# Nanobody mutations against a ribonuclease P protein component

Target, the ribonuclease P protein component from Gammaproteobacteria bacterium: MVAEWSFPRTRKLRKPDEFGRVYRDNQHRVRGQYFTVLAFSRFREVDNNCAGDTIRQSIGVTRLGVVVSKKVSKLAVQRNRIKRLIRESFRHQDFLPKGVDFVVIAKPKASQASNEQLVKELTDLWKKVHRRCATYSSP

Starting nanobody (numbered sequentially along the chain): QVQLVESGGGLVQAGGSLRLSCAASGSIGDDLYMGWYRQAPGKQRELVAAIFGFELTEYADSVKGRFTLSRDNAKNTVYLQMNSLKPEDTAVYYCNVNDDRSYWGQGTQVTVSS

In silico complex, binder last:
């Protein structure tokens, strides 16, 4: 049994409306040859002073939704291979920001790529999306 | 760059049906959110229905069970089948695609007479 590195249900997007939120309202979209990564930062509004002003705070755990459709491959084994590579790449990203819902979408070309090609691109895309999520403050 | 062309609007009696089409030109990826919004006079534009991924859909509560969204990927076209139309459905219907930016069609008028 895989313990702390497992991909628990609380870290997965499941409901269509959760995916829809990310597709519709993502703040960041990073595209590669084989994948697109969408990022939606979740916030809650909090009154922080007597004047009733509100601010936003990132909340909750970072989650992942994976989209590998039959247009990528009709073979379930191939779709499952790509899904596993996406999930493994996410699990190894120790410094992704908190409170973000990510959706990773495989493109049809991904079915013909090697594991090495897919992992290389996923690593690059995670770096790009992390940088974009981190660039809030003004210099 | 994406251009969107809506068609299929018109005048129909309450209880009738219409089918809207939104054809997209230019480069379109499979990772898009495509949908329909509507705007009645004096009201804000509201989501009607959207399709994302290949088969996931969402609908406004006011149209669930009456409207059906579908996509023809070979034609880069999204369809909205509108059944059991009500006068409250009267609005300009806009096609929307969210890609590198938000793209909107010119809108098509739907008028439902009582």
């Amino acid at each position: 049994m895989v313990a702390e590195w497992s991909f628990p249900r609380t870290r997965k997007l499941r409901k269509p409306d959760e995916f829809g939120r990310v597709y519709r309202d993502n703040q960041h979209r990073v595209r590669g040859q084989y994948f697109t990564v969408l990022a939606f930062s979740r916030f809650r509004e909090v009154d922080n002073n007597c004047a009733g002003d509100t601010i936003r705070q990132s909340i909750g755990v970072t989650r992942l939704g994976v989209v590998v459709s039959k247009k990528v491959s009709k073979l379930a084994v191939q779709r499952n291979r790509i899904k596993r590579l996406i999930r493994e790449s996410f699990r190894h990203q120790d410094f992704l920001p908190k409170g973000v819902d990510f959706v990773v979408i495989a493109k049809p070309k991904a079915s013909q790529a090697s594991n090495e090609q897919l992992v290389k691109e996923l690593t690059d895309l995670w770096k790009k999306v992390h940088r974009r999520c981190a660039t809030y403050s003004s210099p | 760059q994406v251009q969107l062309v809506e068609s299929g609007g018109g005048l129909v009696q309450a209880g009738g049906s219409l089918r809207l089409s939104c054809a997209a030109s230019g480069s379109i990826g499979d990772d898009l959110y495509m949908g329909w919004y509507r705007q009645a006079p004096g009201k804000q534009r509201e989501l009607v229905a959207a399709i994302f991924g290949f088969e996931l859909t969402e609908y406004a509560d006011s149209v669930k069970g009456r409207f059906t969204l579908s996509r023809d990927n070979a034609k880069n076209t999204v369809y909205l089948q509108m059944n059991s139309l009500k006068p409250e459905d009267t609005a300009v219907y806009y096609c929307n695609v969210n890609d590198d930016r938000s793209y909107w069609g010119q809108g098509t008028q739907v008028t439902v007479s009582s």

All structures and effects on binding described here are computed predictions, not measurements.

## The CDR1 acids and surrounding contacts

Step 1. When D30E+D31Q is introduced into the starting design, the first baseline, predicted binding is weakened. Binder Asp31 forms a salt bridge with target Arg31, hydrogen-bonds to target Thr36 and rests against target Thr36 and Ile105, while binder Asp30 only grazes target Pro108. The variant has no reliable pose, but glutamine cannot supply the charge for that bridge, a plausible cost.

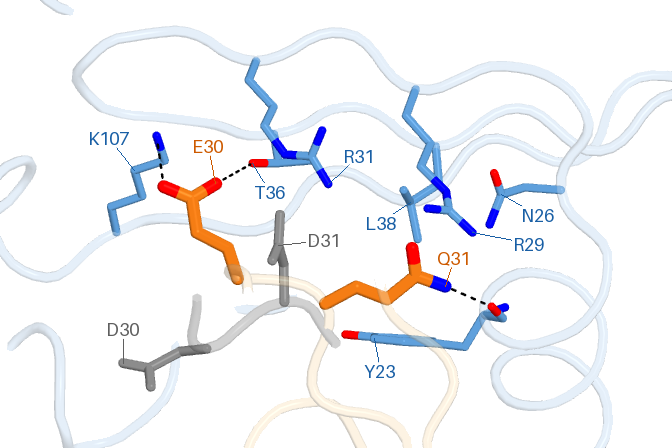
D30E+D31Q near target Arg29, Arg31 and Thr36, with old side chains in gray, new ones in orange and target residues in blue. Only one of the repeated predictions is pictured each time, with dashes for its possible hydrogen bonds; the discussion ignores those that don't recur across predictions.

Step 2. For Y33E+F54Y, the model predicts greatly impaired binding. In the baseline, binder Tyr33 lies against target Tyr23 and Arg24, and binder Phe54 against target Ser69 and Lys71. The variant cannot be placed with confidence. Exchanging a ring for a carboxylate is the more drastic change, though this pair alone cannot assign the loss.

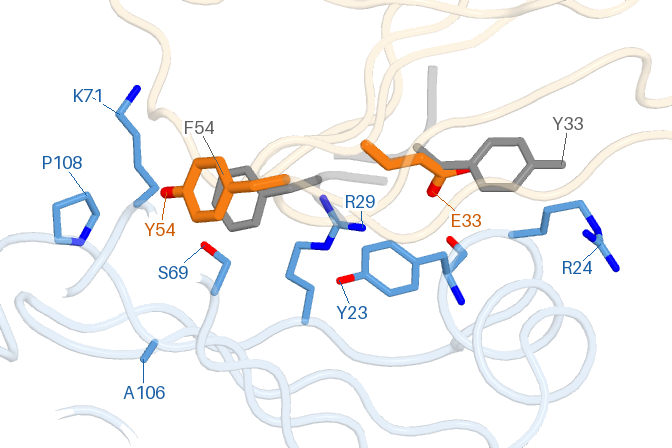
Y33E+F54Y with target Tyr23, Arg24, Ser69 and Lys71.

Step 3. The predicted affinity of D31S+E58D is severely compromised. No dependable pose emerges, but both mutations affect salt bridges. Serine removes the charge facing target Arg31, and aspartate may be too short to reach target Arg24 as binder Glu58 does.

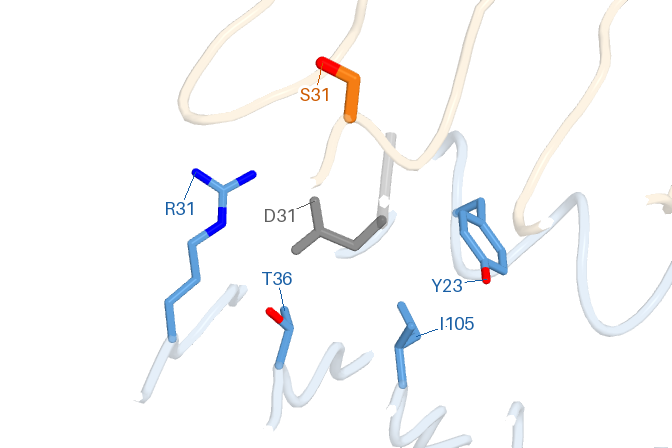
D31S, laid onto the baseline pose, with target Arg31, Thr36 and Ile105.

Step 4. With D31H+D99Q introduced, modelled binding is weakened. Binder Asp99 in CDR3 pairs with target Arg29 and Arg31, so these mutations together strip two acids from the same basic patch. Lost charge complementarity is a likely cause, although the variant's pose is uncertain. The starting design remains the baseline.

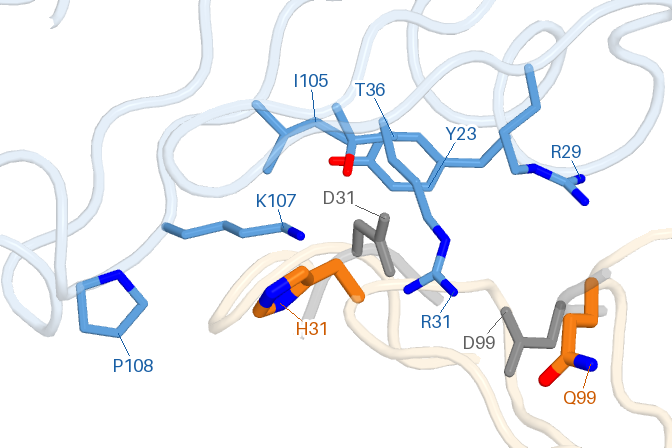
D31H+D99Q with target Arg29, Arg31 and Thr36.

## CDR2 and CDR3 on either side of the target helix

Step 5. Model output for F54Y indicates improved binding, and the mutation is carried forward. Binder Tyr54 keeps the contact with target Lys71 and gives up the one with target Ser69. A hydroxyl may suit these polar surroundings, but no new hydrogen bond appears to explain the gain. The result points to Y33E as the damaging mutation in step 2.

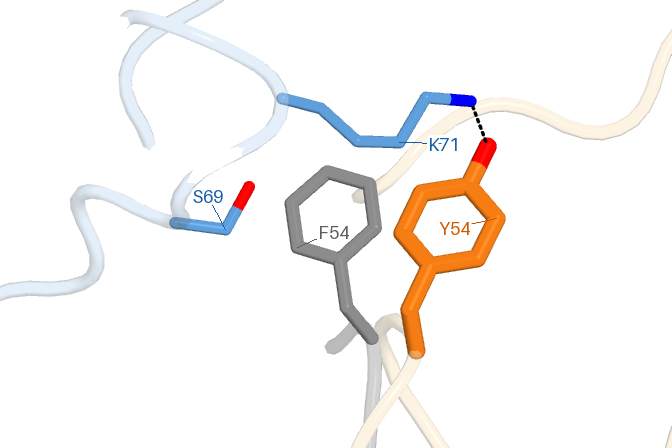
F54Y with target Ser69 and Lys71.

Step 6. For L32T+N98R, predicted affinity is greatly improved, and both mutations join the baseline. Binder Asn98 hydrogen-bonds to the backbone of target Tyr23 and Arg24 and, through its own backbone, to target Arg29. Arg98 instead lies along target Arg24, bonds to its backbone, and bonds to both the backbone and side chain of target Asn26. Its reach and multiple donors plausibly suit the end of this helix.

Binder residue 32 makes only glancing contact before and after, though its contribution is not separable. Elsewhere, binder Asp30 settles against target Ile105, and binder Glu58 trades its bridge to target Arg24 for contact with target Asp17.

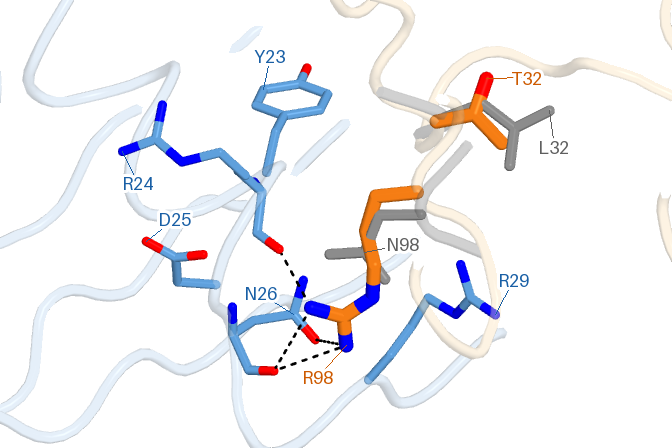
L32T+N98R with target Tyr23, Arg24, Asn26 and Arg29.

Step 7. When M34V+E58N is introduced, predicted binding is improved, and this variant becomes the baseline. Binder Asn58 touches target Pro16, whereas Glu58 sat against target Asp17, so relief of repulsion between acids may contribute. Binder residue 34 has no lasting target contact in either form, and any effect is probably indirect. Binder Asp100 also takes over from Asp99 the salt bridges to target Arg29 and Arg31.

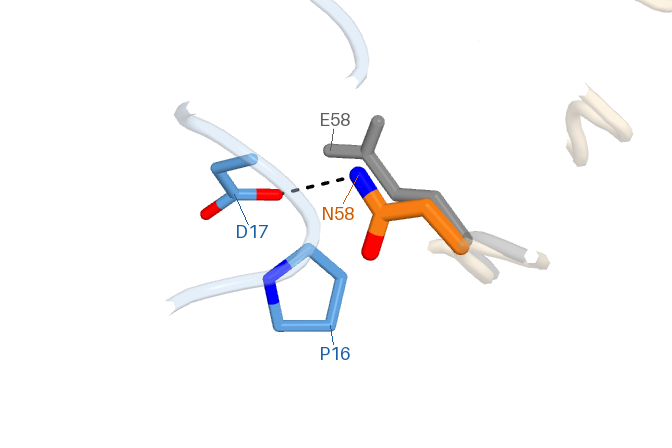
E58N with target Pro16 and Asp17.

## The helix face and its margins

Step 8. For D30E+Y33I, the model predicts strongly impaired binding and gives no trustworthy pose. Isoleucine probably cannot reproduce the broad face that binder Tyr33 presents to target Tyr23 and Arg24. Lengthening binder Asp30 could also disturb its fit against target Ile105.

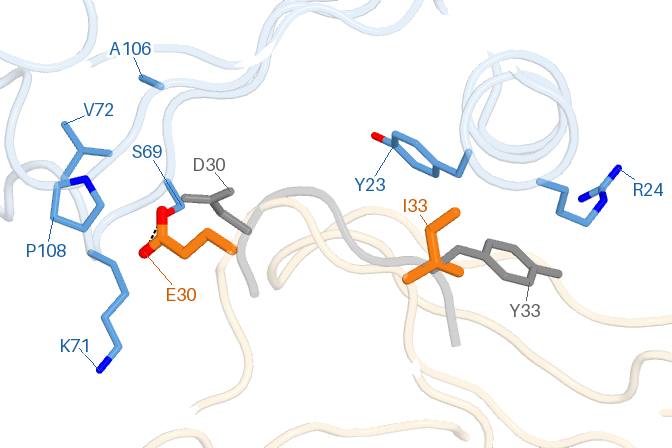
D30E+Y33I with target Tyr23, Arg24 and Pro108.

Step 9. The computed affinity of F52A+R98P is severely compromised. Binder Phe52 covers target Pro16, Phe19, Gly20 and Tyr23, of which alanine reaches only Tyr23. Binder Pro98 still touches target Arg24 but lacks arginine's hydrogen bonds, and binder Asp31 loses a salt bridge to target Arg29. Lost packing and lost polar contacts could each account for the drop.

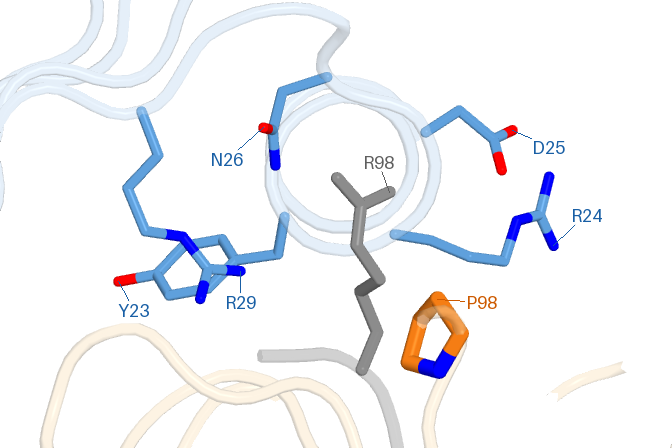
R98P with target Arg24, Asn26 and Arg29.

Step 10. Introducing N58W leaves predicted binding essentially unchanged, so the baseline keeps Asn58. Tryptophan contacts target Asp17 in place of Pro16, and binder Leu56 gains contact with target Phe19. The position appears to have room for bulk without rewarding it.

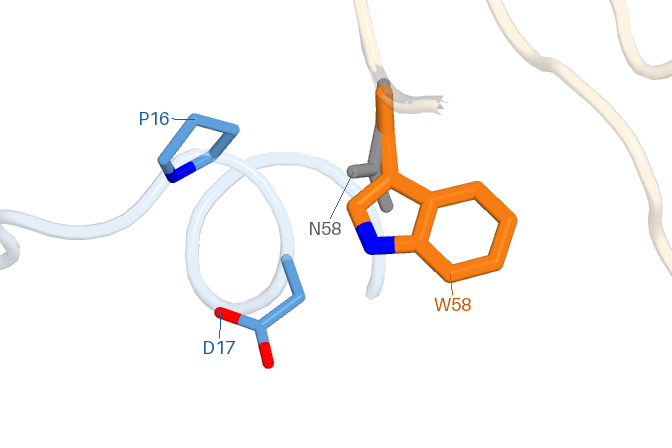
N58W with target Pro16 and Asp17.

Step 11. Model output for D30N+Y54E shows practically unaltered binding, and the pair is not retained. Binder Asn30 replaces packing on target Ile105 with a hydrogen bond to the backbone of target Ala106. Binder Glu54 stays against target Lys71 and adds a salt bridge, while binder Asn58 leaves target Pro16. The new polar contacts may merely offset lost packing and the cost of shedding water.

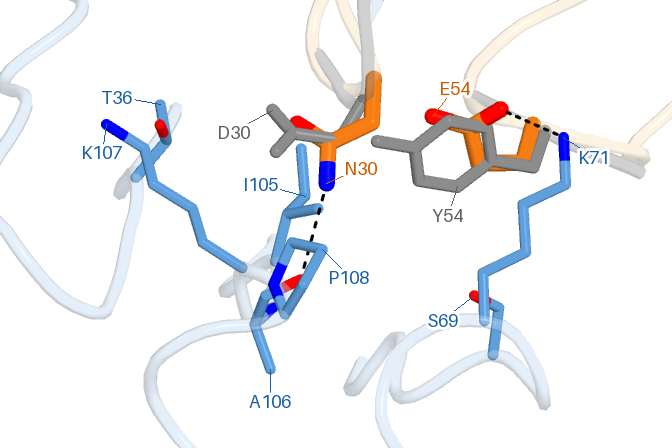
D30N+Y54E with target Lys71, Ile105 and Ala106.

## Packing around target Tyr23 and Arg24

Step 12. For G53E+N58K, predicted affinity is heavily compromised, and the pose is unresolved. Binder Gly53 just brushes target Tyr23, where a long acid may crowd the interface or strain the loop. Lysine replaces the binder asparagine beside target Pro16 and adds positive charge against an already basic protein.

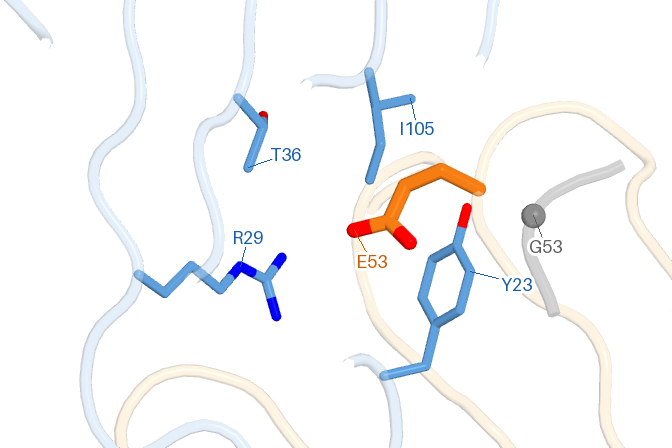
G53E with target Tyr23, Thr36 and Ile105.

Step 13. When F52I+G53N is introduced, modelled binding is greatly weakened. Binder Ile52 touches the same helix residues as phenylalanine, and binder Asn53 reaches target Val67. Binder Leu56 shifts from Val67 to target Phe19, binder Glu55 bonds to the backbone of target Lys70, and binder Asp30 and Asn58 lose their packing. The contacts do not clearly explain so large a loss, but β-branching or removal of glycine may distort CDR2.

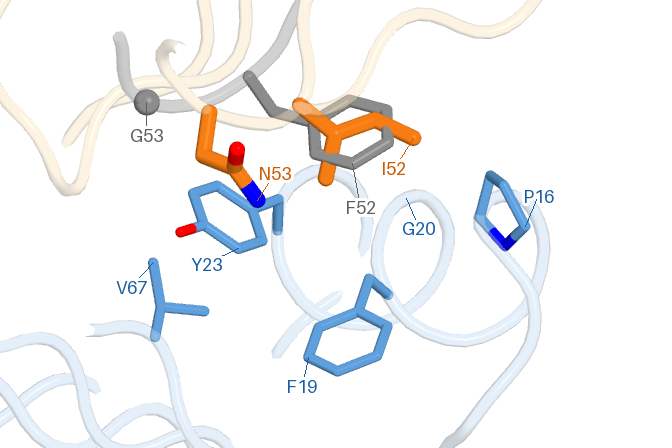
F52I+G53N with target Pro16, Phe19, Gly20, Tyr23 and Val67.

Step 14. For L56F+R98K, the model predicts impaired binding. Binder Phe56 adds target Pro16 and Phe19 to leucine's contact with target Val67, while binder Phe52 and Asn58 lose Pro16. Binder Lys98 still lies on target Arg24 but makes none of arginine's hydrogen bonds, suggesting that positive charge alone is insufficient. Either mutation may contribute.

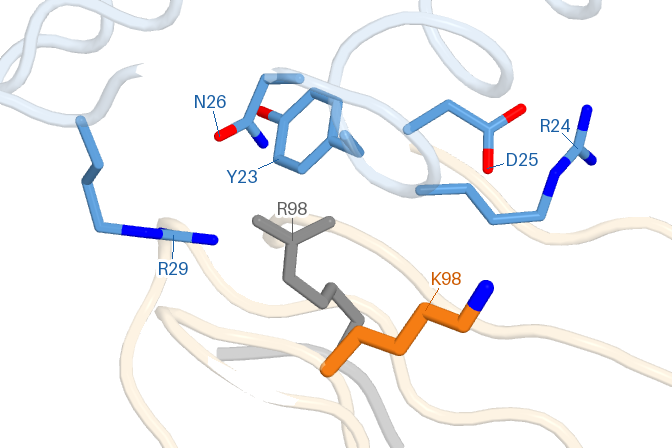
R98K with target Arg24, Asn26 and Arg29.

Step 15. The expected affinity of T32S+G53S is compromised. Both binder serines keep light contact with target Tyr23. Ser32 also skims target Arg29, and Ser53 skims target Val67, Ser69 and Ile105. Binder Asp30 loses target Ile105 and binder Phe52 loses target Pro16, so even these small changes may unseat the loops.

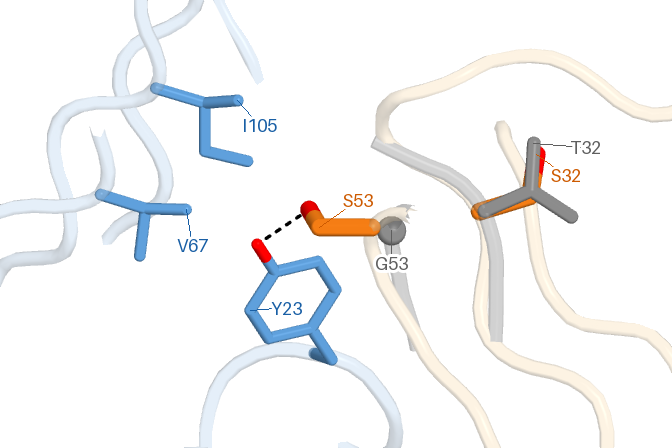
T32S+G53S with target Tyr23, Val67 and Ile105.

Step 16. With Y33V introduced, predicted binding is sharply weakened. Valine still touches target Tyr23 and Arg24, but binder Asp30 and Phe52 again lose target Ile105 and Pro16, respectively. This single mutation suggests that the ring of binder Tyr33 provides coverage and support that a small branched side chain cannot, consistent with steps 2 and 8.

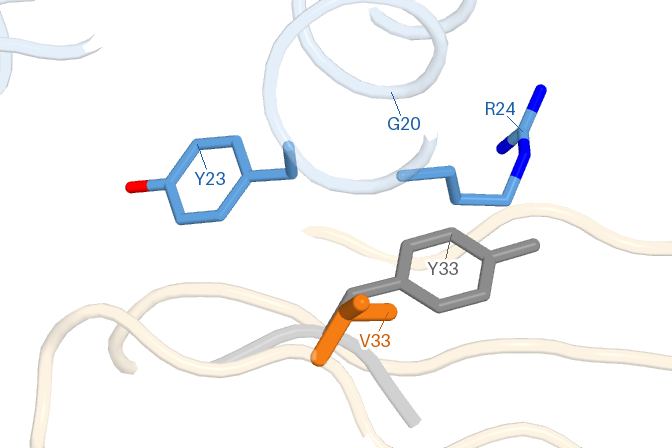
Y33V with target Gly20, Tyr23 and Arg24.

Step 17. Model output for F52L+D99N indicates essentially unaltered binding, and the baseline stands. Binder Leu52 keeps target Phe19, Gly20 and Tyr23 but not Pro16. Binder Asn99 preserves the backbone hydrogen bond to target Arg29, and its charge is probably dispensable now that binder Asp100 makes the bridges. Binder Arg98 loses its bonds to target Asn26, perhaps offset as binder Glu55 bonds to the backbone of target Lys70 and binder Leu56 moves from target Val67 to Phe19.

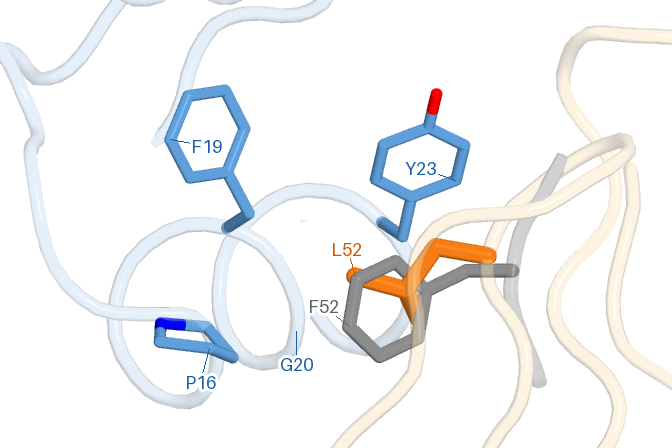
F52L with target Pro16, Phe19, Gly20 and Tyr23.

## The complete interface

The best design is the baseline from step 7, carrying L32T+M34V+F54Y+E58N+N98R. Its interface is confidently modelled, and its predicted binding is far better than that of the starting nanobody.

Final sequence: QVQLVESGGGLVQAGGSLRLSCAASGSIGDDTYVGWYRQAPGKQRELVAAIFGYELTNYADSVKGRFTLSRDNAKNTVYLQMNSLKPEDTAVYYCNVRDDRSYWGQGTQVTVSS

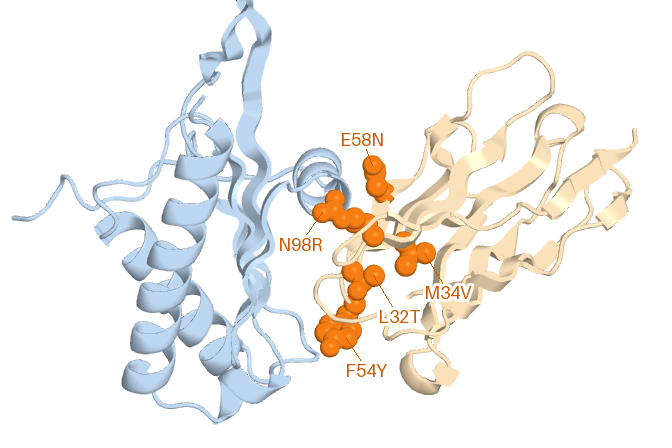
The final complex, with the target in pale blue, the binder in pale orange and side chains that differ from the start as orange spheres.

The predictions favor a binder that covers the target helix from Pro16 to Arg24 with large side chains. Tyrosine at binder position 33 has the clearest support. Position 52 suits phenylalanine, with leucine tolerated in the one pair tested. Arginine at binder position 98, part of the largest gain, supplies hydrogen bonds at the helix end that lysine and proline do not.

Target Arg29 and Arg31 appear to want acidic partners, here binder Asp31 and Asp100, with a backbone bond from position 99. At the margins, tyrosine is preferred to phenylalanine at binder position 54, beside target Lys71, and neutral side chains of quite different sizes fit position 58.

The predictions argue most directly against giving up the ring at binder position 33. Replacing binder Asp31, Gly53 or Arg98, lengthening Asp30, and placing aspartate or lysine at position 58 also look unfavorable, although each was tested only alongside another mutation.